# Nanobody mutations against an NTF2-related export protein-like target

The target is the NTF2-related export protein-like of *Teleopsis dalmanni*, or possibly one domain of it.

Target sequence: MDPALKEQMSHQIADSFTKSYYGAMDKSREKVIDFYMDGFMIDWNEEYFRERETAQDFLLHKTPESEHEITSIMPVVKTTEKVKGITSMSVNAMGNVHYKGLGVKVFYQDFHLVKMGNDWKIYSTILRD

Starting nanobody, numbered sequentially along the chain: QVQLVESGGGLVQAEGSLRLSCLVSGDNIEYRRVGWYRQAPGKQREFVARIRATGIIEYADSVRGRFTISKDNSKKTLYLQMGSLQPEDTAVYYCRLRGPNVYWGQGTQVTVSS

The predicted pose of the binder on its target:
């Protein structure tokens, strides 16, 4: 694949993923766990989650309602010819998050994404807000 | 701007008690990892106690059973109730909050005399 085309496609994938993910975080929080593949890891301000039920409970009940404004997205595509049928990429997102009752915070989030069929799933993520 | 201000330190005799407070401004403590650390003269800063964002409470072995960490989310205040104090507990006590960065207070001196 042409390197320039690969870079263009990576930006399109990153834009679509982050729009969908933060849209769910803000509007459909119960669906956020479905972005995660089995065997995932979440690092949320040094709180670590590897189990779906615990992560879901945290996202629904231990994090405030939010409204995200993404100001920067940086994708890095990793083509892993050694991993049969799997393509991976990293996405760094930065911006502002407005938490209900708490005001606006700067956020930074790194995603390690793995392509599974026609979907991009989160293998791991690091959030700092 | 996030600020943490400790208070409640002082001089106390062995077996005495103190209650430390940490007032947080510019962020919340409800959804944050918050805790207490201490640094004795000539030693590295060490963990004392914390409340995780999940609500799980953890203590260093050296203080378990003698210290109690708690918080009041509405007052944005973290507390450390210190009981059965010993000279080895003498240190500057620091409040810590984990957000996008790690934030520290200026510290409050606790001195335990024999």
């Amino acid at each position: 694949m042409d390197p320039a085309l690969k870079e263009q496609m990576s930006h399109q994938i990153a834009d679509s993923f982050t729009k969908s993910y933060y849209g769910a975080m803000d509007k459909s929080r119960e669906k956020v766990i479905d972005f995660y593949m089995d065997g995932f890891m979440i690092d949320w301000n040094e709180e670590y989650f590897r189990e779906r039920e615990t992560a879901q409970d945290f996202l629904l009940h231990k994090t405030p309602e939010s409204e995200h404004e993404i100001t920067s997205i940086m994708p890095v595509v990793k083509t892993t010819e050694k991993v049969k049928g799997i393509t991976s990429m990293s996405v760094n997102a930065m911006g502002n998050v407005h938490y209900k009752g708490l005001g606006v915070k700067v956020f930074y989030q790194d995603f390690h994404l793995v392509k599974m069929g026609n979907d991009w799933k989160i293998y791991s993520t690091i959030l700092r807000d | 701007q996030v600020q943490l201000v400790e208070s409640g330190g002082g001089l106390v005799q062995a077996e005495g008690s103190l209650r430390l407070s940490c007032l947080v401004s510019g962020d919340n403590i409800e959804y944050r990892r918050v805790g207490w650390y201490r640094q004795a003269p000539g030693k590295q800063r060490e963990f004392v106690a914390r409340i995780r964002a999940t609500g799980i409470i953890e203590y260093a072995d050296s203080v378990r059973g003698r210290f109690t960490i708690s918080k009041d989310n509405s007052k944005k205040t973290l507390y450390l109730q210190m009981g059965s104090l010993q000279p080895e507990d003498t240190a500057v006590y620091y409040c810590r909050l984990r957000g996008p960065n790690v934030y520290w207070g200026q510290g409050t001196q606790v001195t335990v005399s024999s």

All structures and binding outcomes here are computed predictions, not measurements.

## p.Gly99His

The first design puts histidine in place of the binder's Gly99, a CDR3 residue that only grazes the target's Asn45, Arg128 and Asp129. Predicted affinity falls sharply, so the starting nanobody remains the parent sequence. No reliable binding pose emerges. The loop may need glycine's flexibility, or may lack room for a ring.

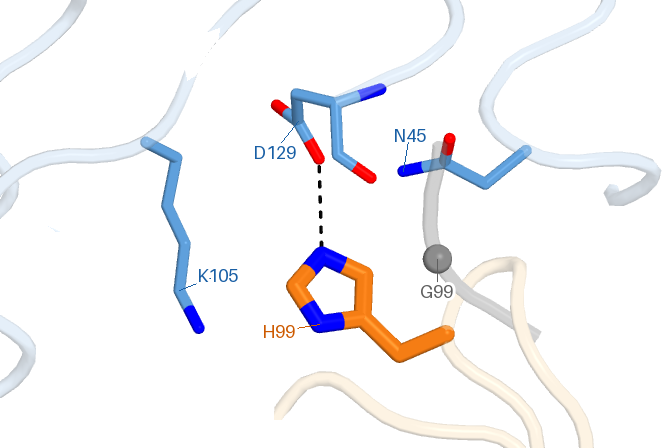
The p.Gly99His site near target Asn45, Lys105 and Asp129, with the old residue gray, the new one orange and the target's residues blue, as in every close-up. Each close-up shows one of several predicted models, with close polar atoms joined by dashes; only those that persist from model to model count as bonds in the text.

## p.Asn28Asp

In CDR1, Asn28 rests against the target's Leu102. Changing it to aspartate is predicted to diminish binding greatly, and the mutation is dropped. The complex cannot be modelled with confidence. Since the shapes are similar, the likely problem is a negative charge beside a hydrophobic leucine and the binder's own Asp27.

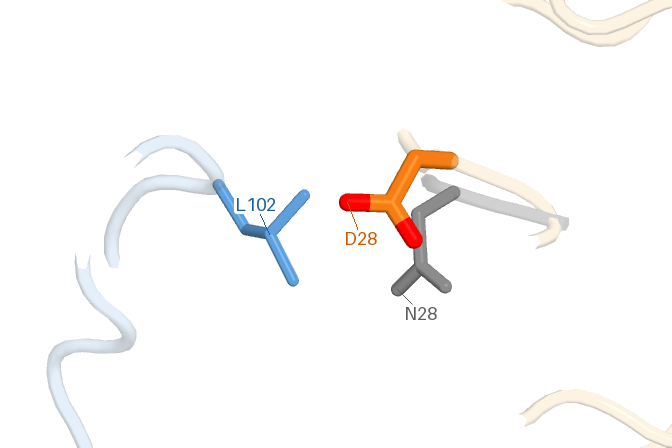
The p.Asn28Asp variant laid onto the parent pose, with target Leu102.

## p.Gly99Arg

Arginine now replaces Gly99, at the fringe of target Asn45, Arg128 and Asp129. Predicted affinity is much lower, and glycine stays. Although arginine could in principle pair with Asp129, no dependable pose appears. Together with the histidine result, this suggests that the position tolerates bulk poorly.

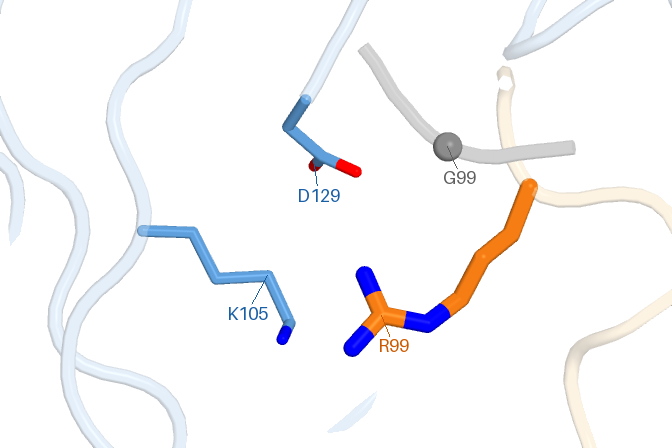
The p.Gly99Arg site with target Lys105 and Asp129.

## p.Arg52Phe

Arg52 in CDR2 lies against the target's Glu47 and forms a salt bridge with it. With phenylalanine there, predicted affinity drops steeply and the parent sequence is kept. The binding geometry becomes uncertain, perhaps because a bulky hydrophobic ring is a poor neighbor for a carboxylate.

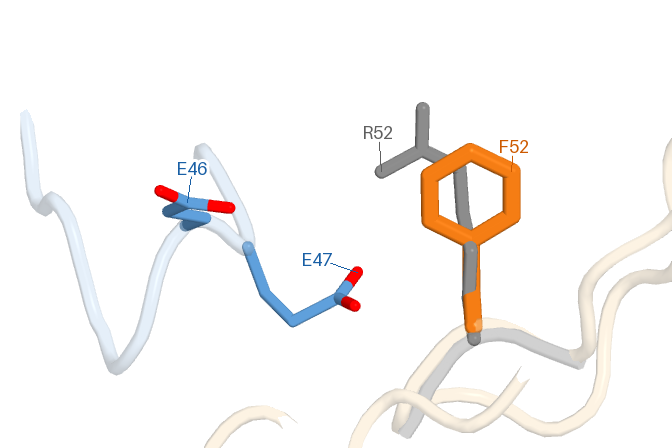
The p.Arg52Phe variant overlaid on the parent pose, with target Glu46 and Glu47.

## p.Arg98Trp

This design substitutes tryptophan for Arg98 in CDR3. The arginine touches target Asn45 and forms a salt bridge with Glu46, but also sits near the like-charged Arg128. The mutation is predicted to diminish binding severely and is discarded. With no credible pose to inspect, we can only infer that losing the salt bridge, or fitting a large ring, costs more than removing the repulsion saves.

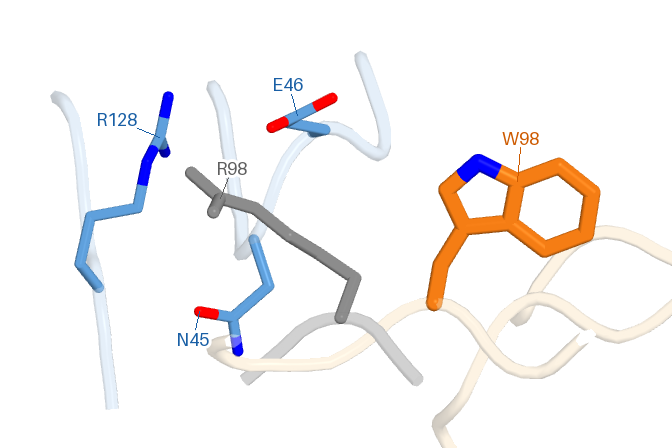
The p.Arg98Trp site with target Asn45, Glu46 and Arg128.

## p.Ala53Lys

Ala53 in CDR2 hydrogen-bonds through its backbone to target Glu47 and contacts both Glu47 and Phe58. Lysine in its place gives a far lower predicted affinity, leaving the parent sequence unchanged. The nanobody has no clear placement. A charged amine may be costly to bury beside Phe58, even with a glutamate nearby.

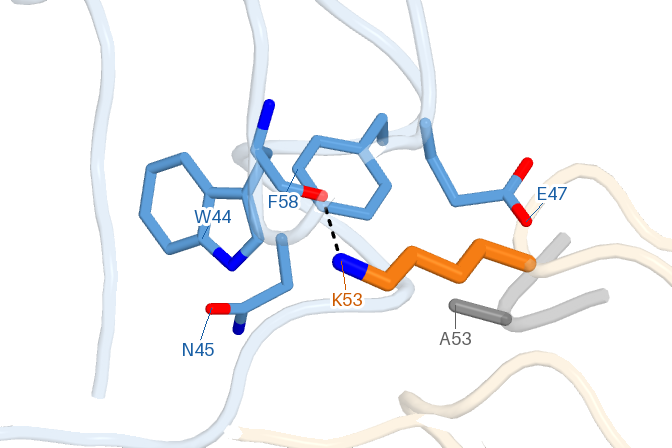
The p.Ala53Lys site with target Trp44, Asn45, Glu47 and Phe58.

## p.Pro100Asp

Aspartate replaces Pro100, a CDR3 residue that leans on the target's Asp129. Predicted affinity falls a long way, so proline is retained. The pose is unresolved, and repulsion between neighboring carboxylates is a plausible cause.

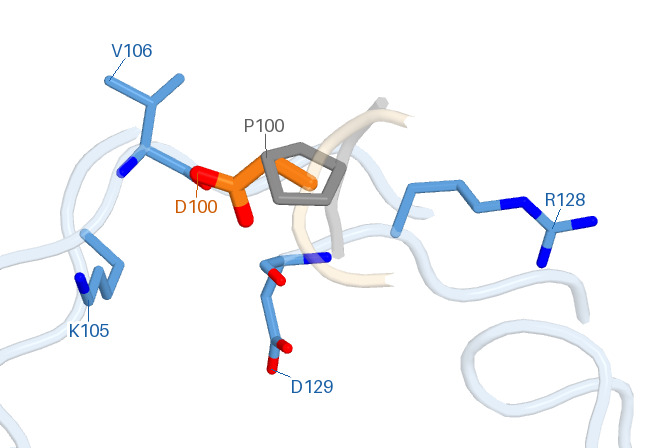
The p.Pro100Asp variant superimposed on the parent pose, with target Lys105, Val106, Arg128 and Asp129.

## p.Thr54Pro

Thr54 in CDR2 sits against the target's Phe49 and Phe58. Proline here is predicted to diminish binding strongly and is not carried forward. No trustworthy complex results. Proline restricts the backbone and removes its amide hydrogen, which could distort this short loop.

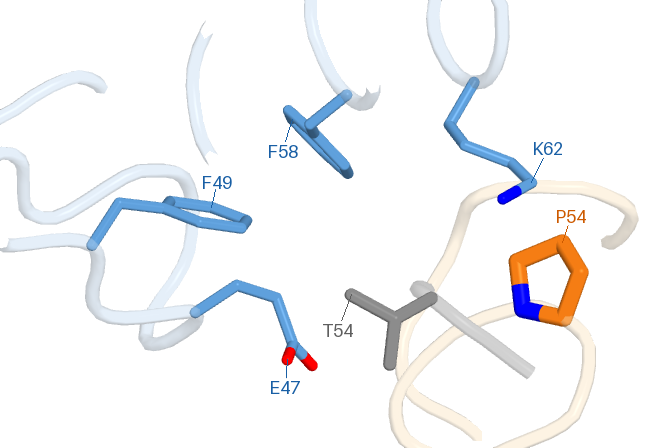
The p.Thr54Pro variant laid onto the parent pose, with target Glu47, Phe49, Phe58 and Lys62.

## p.Arg32Lys

Arg32 in CDR1 engages target Asp129 through a salt bridge and a hydrogen bond to its backbone. When lysine takes over, predicted affinity is lower, and arginine stays. The pose is uncertain despite the conserved charge, suggesting that arginine's reach and broad hydrogen-bonding group matter.

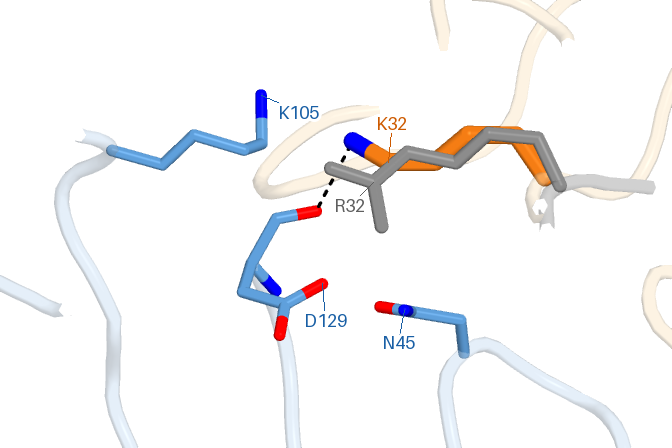
The p.Arg32Lys site with target Asn45, Lys105 and Asp129.

## p.Arg32Glu

The same arginine, partner of target Asp129, becomes glutamate. Predicted affinity falls heavily, and the parent sequence stands. Again no pose is convincing. Reversing the charge probably turns attraction into repulsion, which would explain a larger penalty than lysine's.

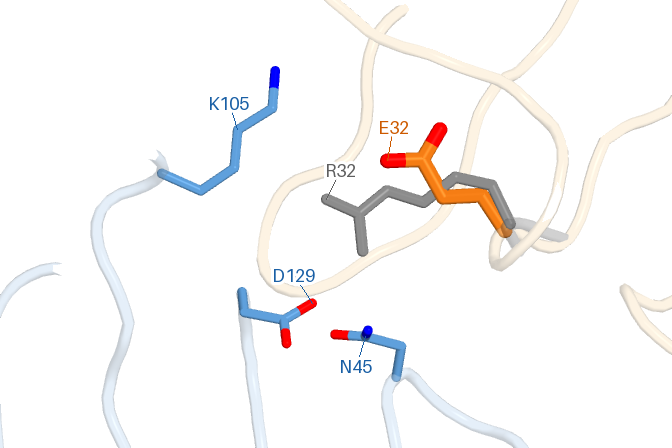
The p.Arg32Glu variant overlaid on the parent pose, with target Asn45, Lys105 and Asp129.

## p.Arg33Lys

Arg33 in CDR1 lies against target Glu46 and Glu47, forms salt bridges with both, and hydrogen-bonds to the Glu46 backbone. Swapping it for lysine is predicted to boost binding, and this design becomes the parent sequence.

Lys33 keeps the salt bridge and backbone hydrogen bond with Glu46 and still touches Glu47, though without a salt bridge. Elsewhere, the backbone of binder Gly26 loses its hydrogen bond to target Lys105. These contacts do not explain the gain, although a slimmer cation may fit more easily beside the glutamates.

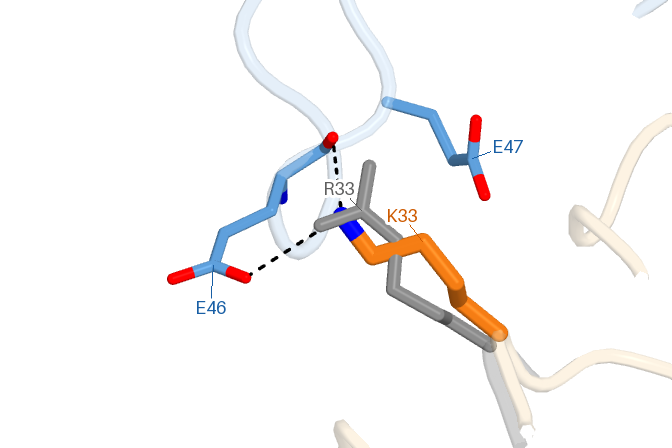
The p.Arg33Lys site with target Glu46 and Glu47.

## p.Arg52His

On the Lys33 background, histidine replaces Arg52, which still has its salt bridge to target Glu47. Predicted affinity rises substantially, and the new parent sequence carries both Lys33 and His52.

His52 rests against Glu47 and hydrogen-bonds to it, while Lys33 loses its salt bridge to Glu46. A salt bridge at position 52 thus appears dispensable. The compact, polar imidazole may suit the space better than arginine while giving the carboxylate a partner, as phenylalanine cannot.

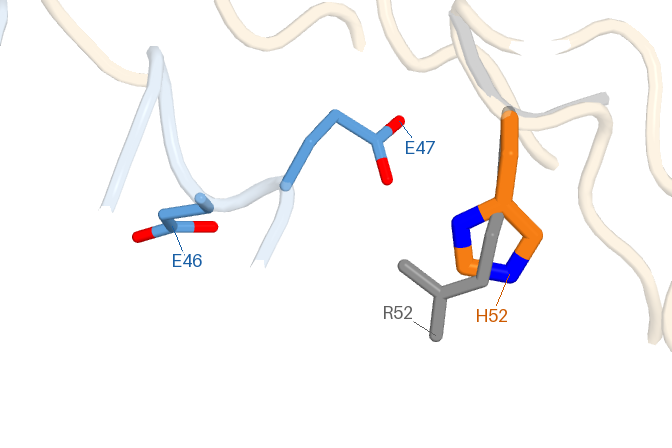
The p.Arg52His site with target Glu46 and Glu47.

## p.Ala53Met and p.Pro100Phe

This design changes Ala53 to methionine and Pro100 to phenylalanine. In the current parent sequence, Ala53 touches target Glu47 and hydrogen-bonds to it through the backbone, while Pro100 contacts Asp129. Predicted affinity is higher, and both mutations are carried forward.

Met53 preserves the Glu47 interactions and reaches target Trp44 and Phe58. Phe100 spreads across target Val106, Phe107, Tyr108, Arg128 and Asp129. Binder Lys33 regains its salt bridge to Glu46, and Thr54 loses contact with Phe58. Both new side chains plausibly bury more nonpolar surface, without the charges that lysine and aspartate brought to these positions. Neither is tested alone, so the gain belongs to the pair.

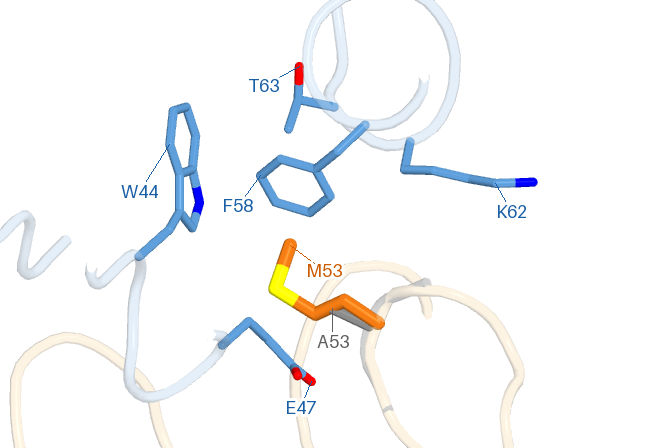
The p.Ala53Met site with target Trp44, Glu47, Phe58, Lys62 and Thr63.

## p.Asn28His

Histidine is placed at Asn28, the CDR1 neighbor of target Leu102. Predicted affinity is essentially unchanged, so the parent sequence keeps asparagine. His28 makes the same contact with Leu102, suggesting that a mostly neutral ring is accommodated but adds little.

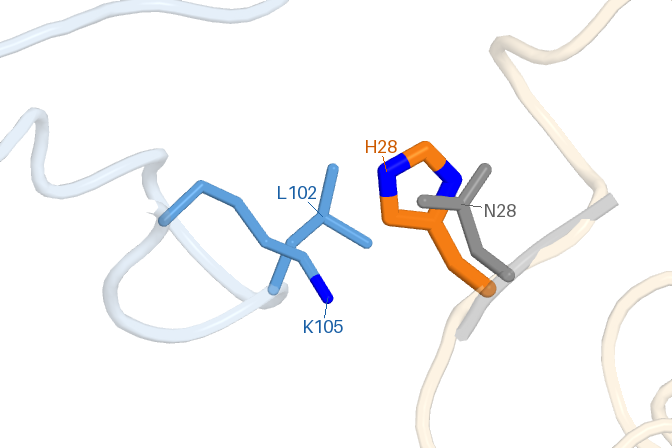
The p.Asn28His site with target Leu102 and Lys105.

## p.His52Tyr

His52, which touches and hydrogen-bonds to target Glu47, becomes tyrosine. The mutation is predicted to diminish binding drastically, and histidine is retained. No well-defined pose is found. Tyrosine can donate a hydrogen bond yet fares like phenylalanine, so the size or shape of the six-membered ring is probably the obstacle.

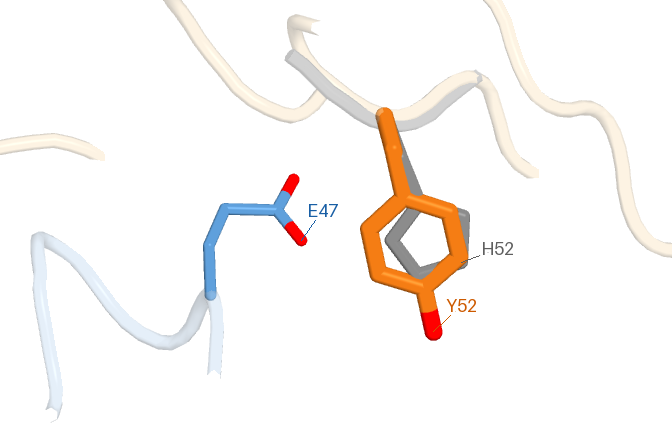
The p.His52Tyr variant superimposed on the parent pose, with target Glu47.

## p.Asn28Tyr

Tyrosine replaces Asn28 beside target Leu102. Predicted affinity holds about level, and the parent sequence stays as it is. Tyr28 touches both Leu102 and Lys105, but binder Lys33 loses its salt bridge to Glu46, and these changes may offset each other. Across the variants at position 28, charge seems to matter more than size.

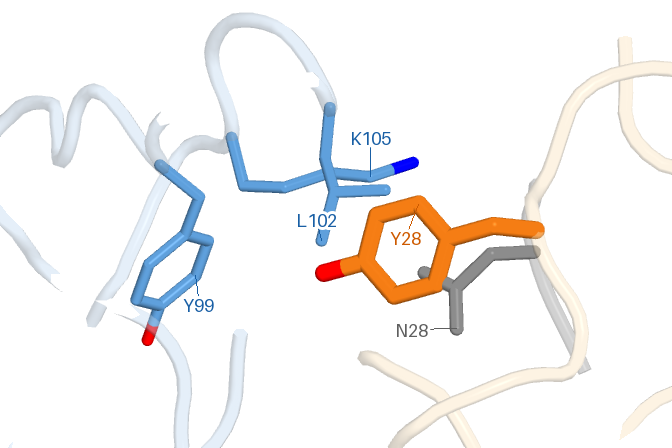
The p.Asn28Tyr site with target Tyr99, Leu102 and Lys105.

## The final design

The best design combines p.Arg33Lys, p.Arg52His, p.Ala53Met and p.Pro100Phe. Its predicted affinity is much higher than the starting nanobody's, and its interface is modelled with confidence.

Final sequence: QVQLVESGGGLVQAEGSLRLSCLVSGDNIEYRKVGWYRQAPGKQREFVARIHMTGIIEYADSVRGRFTISKDNSKKTLYLQMGSLQPEDTAVYYCRLRGFNVYWGQGTQVTVSS

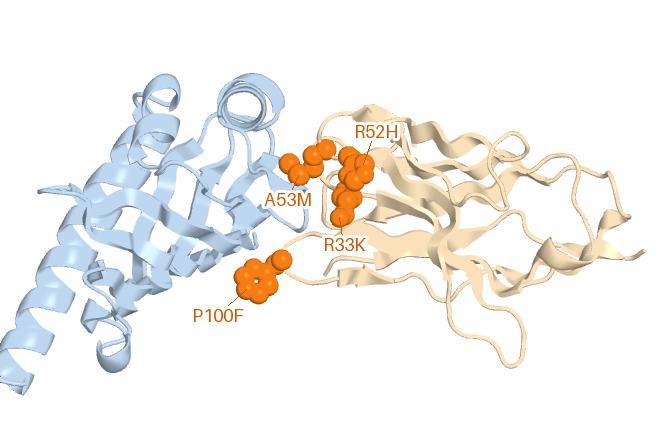
The whole final complex, with the target pale blue, the binder pale orange and the side chains that differ from the start as orange spheres.

## What the predictions favor against this target

The predictions favor precisely fitted partners for the target's acidic residues. Glu46 pairs with binder Lys33, Arg96 and Arg98, while Glu47 is best served by a compact hydrogen-bonding histidine at position 52. Asp129 favors arginine at position 32, where even lysine lowers predicted affinity.

Around these polar contacts, the models favor uncharged packing. Binder Met53 meets target Trp44 and Phe58, and Phe100 covers Val106 to Tyr108, Arg128 and Asp129, though these mutations are supported only as a pair. Binder Thr54 rests on target Phe49. Binder Tyr31 contacts Lys62 to Pro64 and Leu102, and Asp27 pairs with Lys105, but neither is varied here. Position 28 accepts asparagine, histidine or tyrosine about equally.

On the binder, the predictions argue against acidic residues at positions 28, 32 and 100, phenylalanine or tyrosine at 52, lysine at 53, proline at 54, tryptophan at 98, and bulky replacements for Gly99.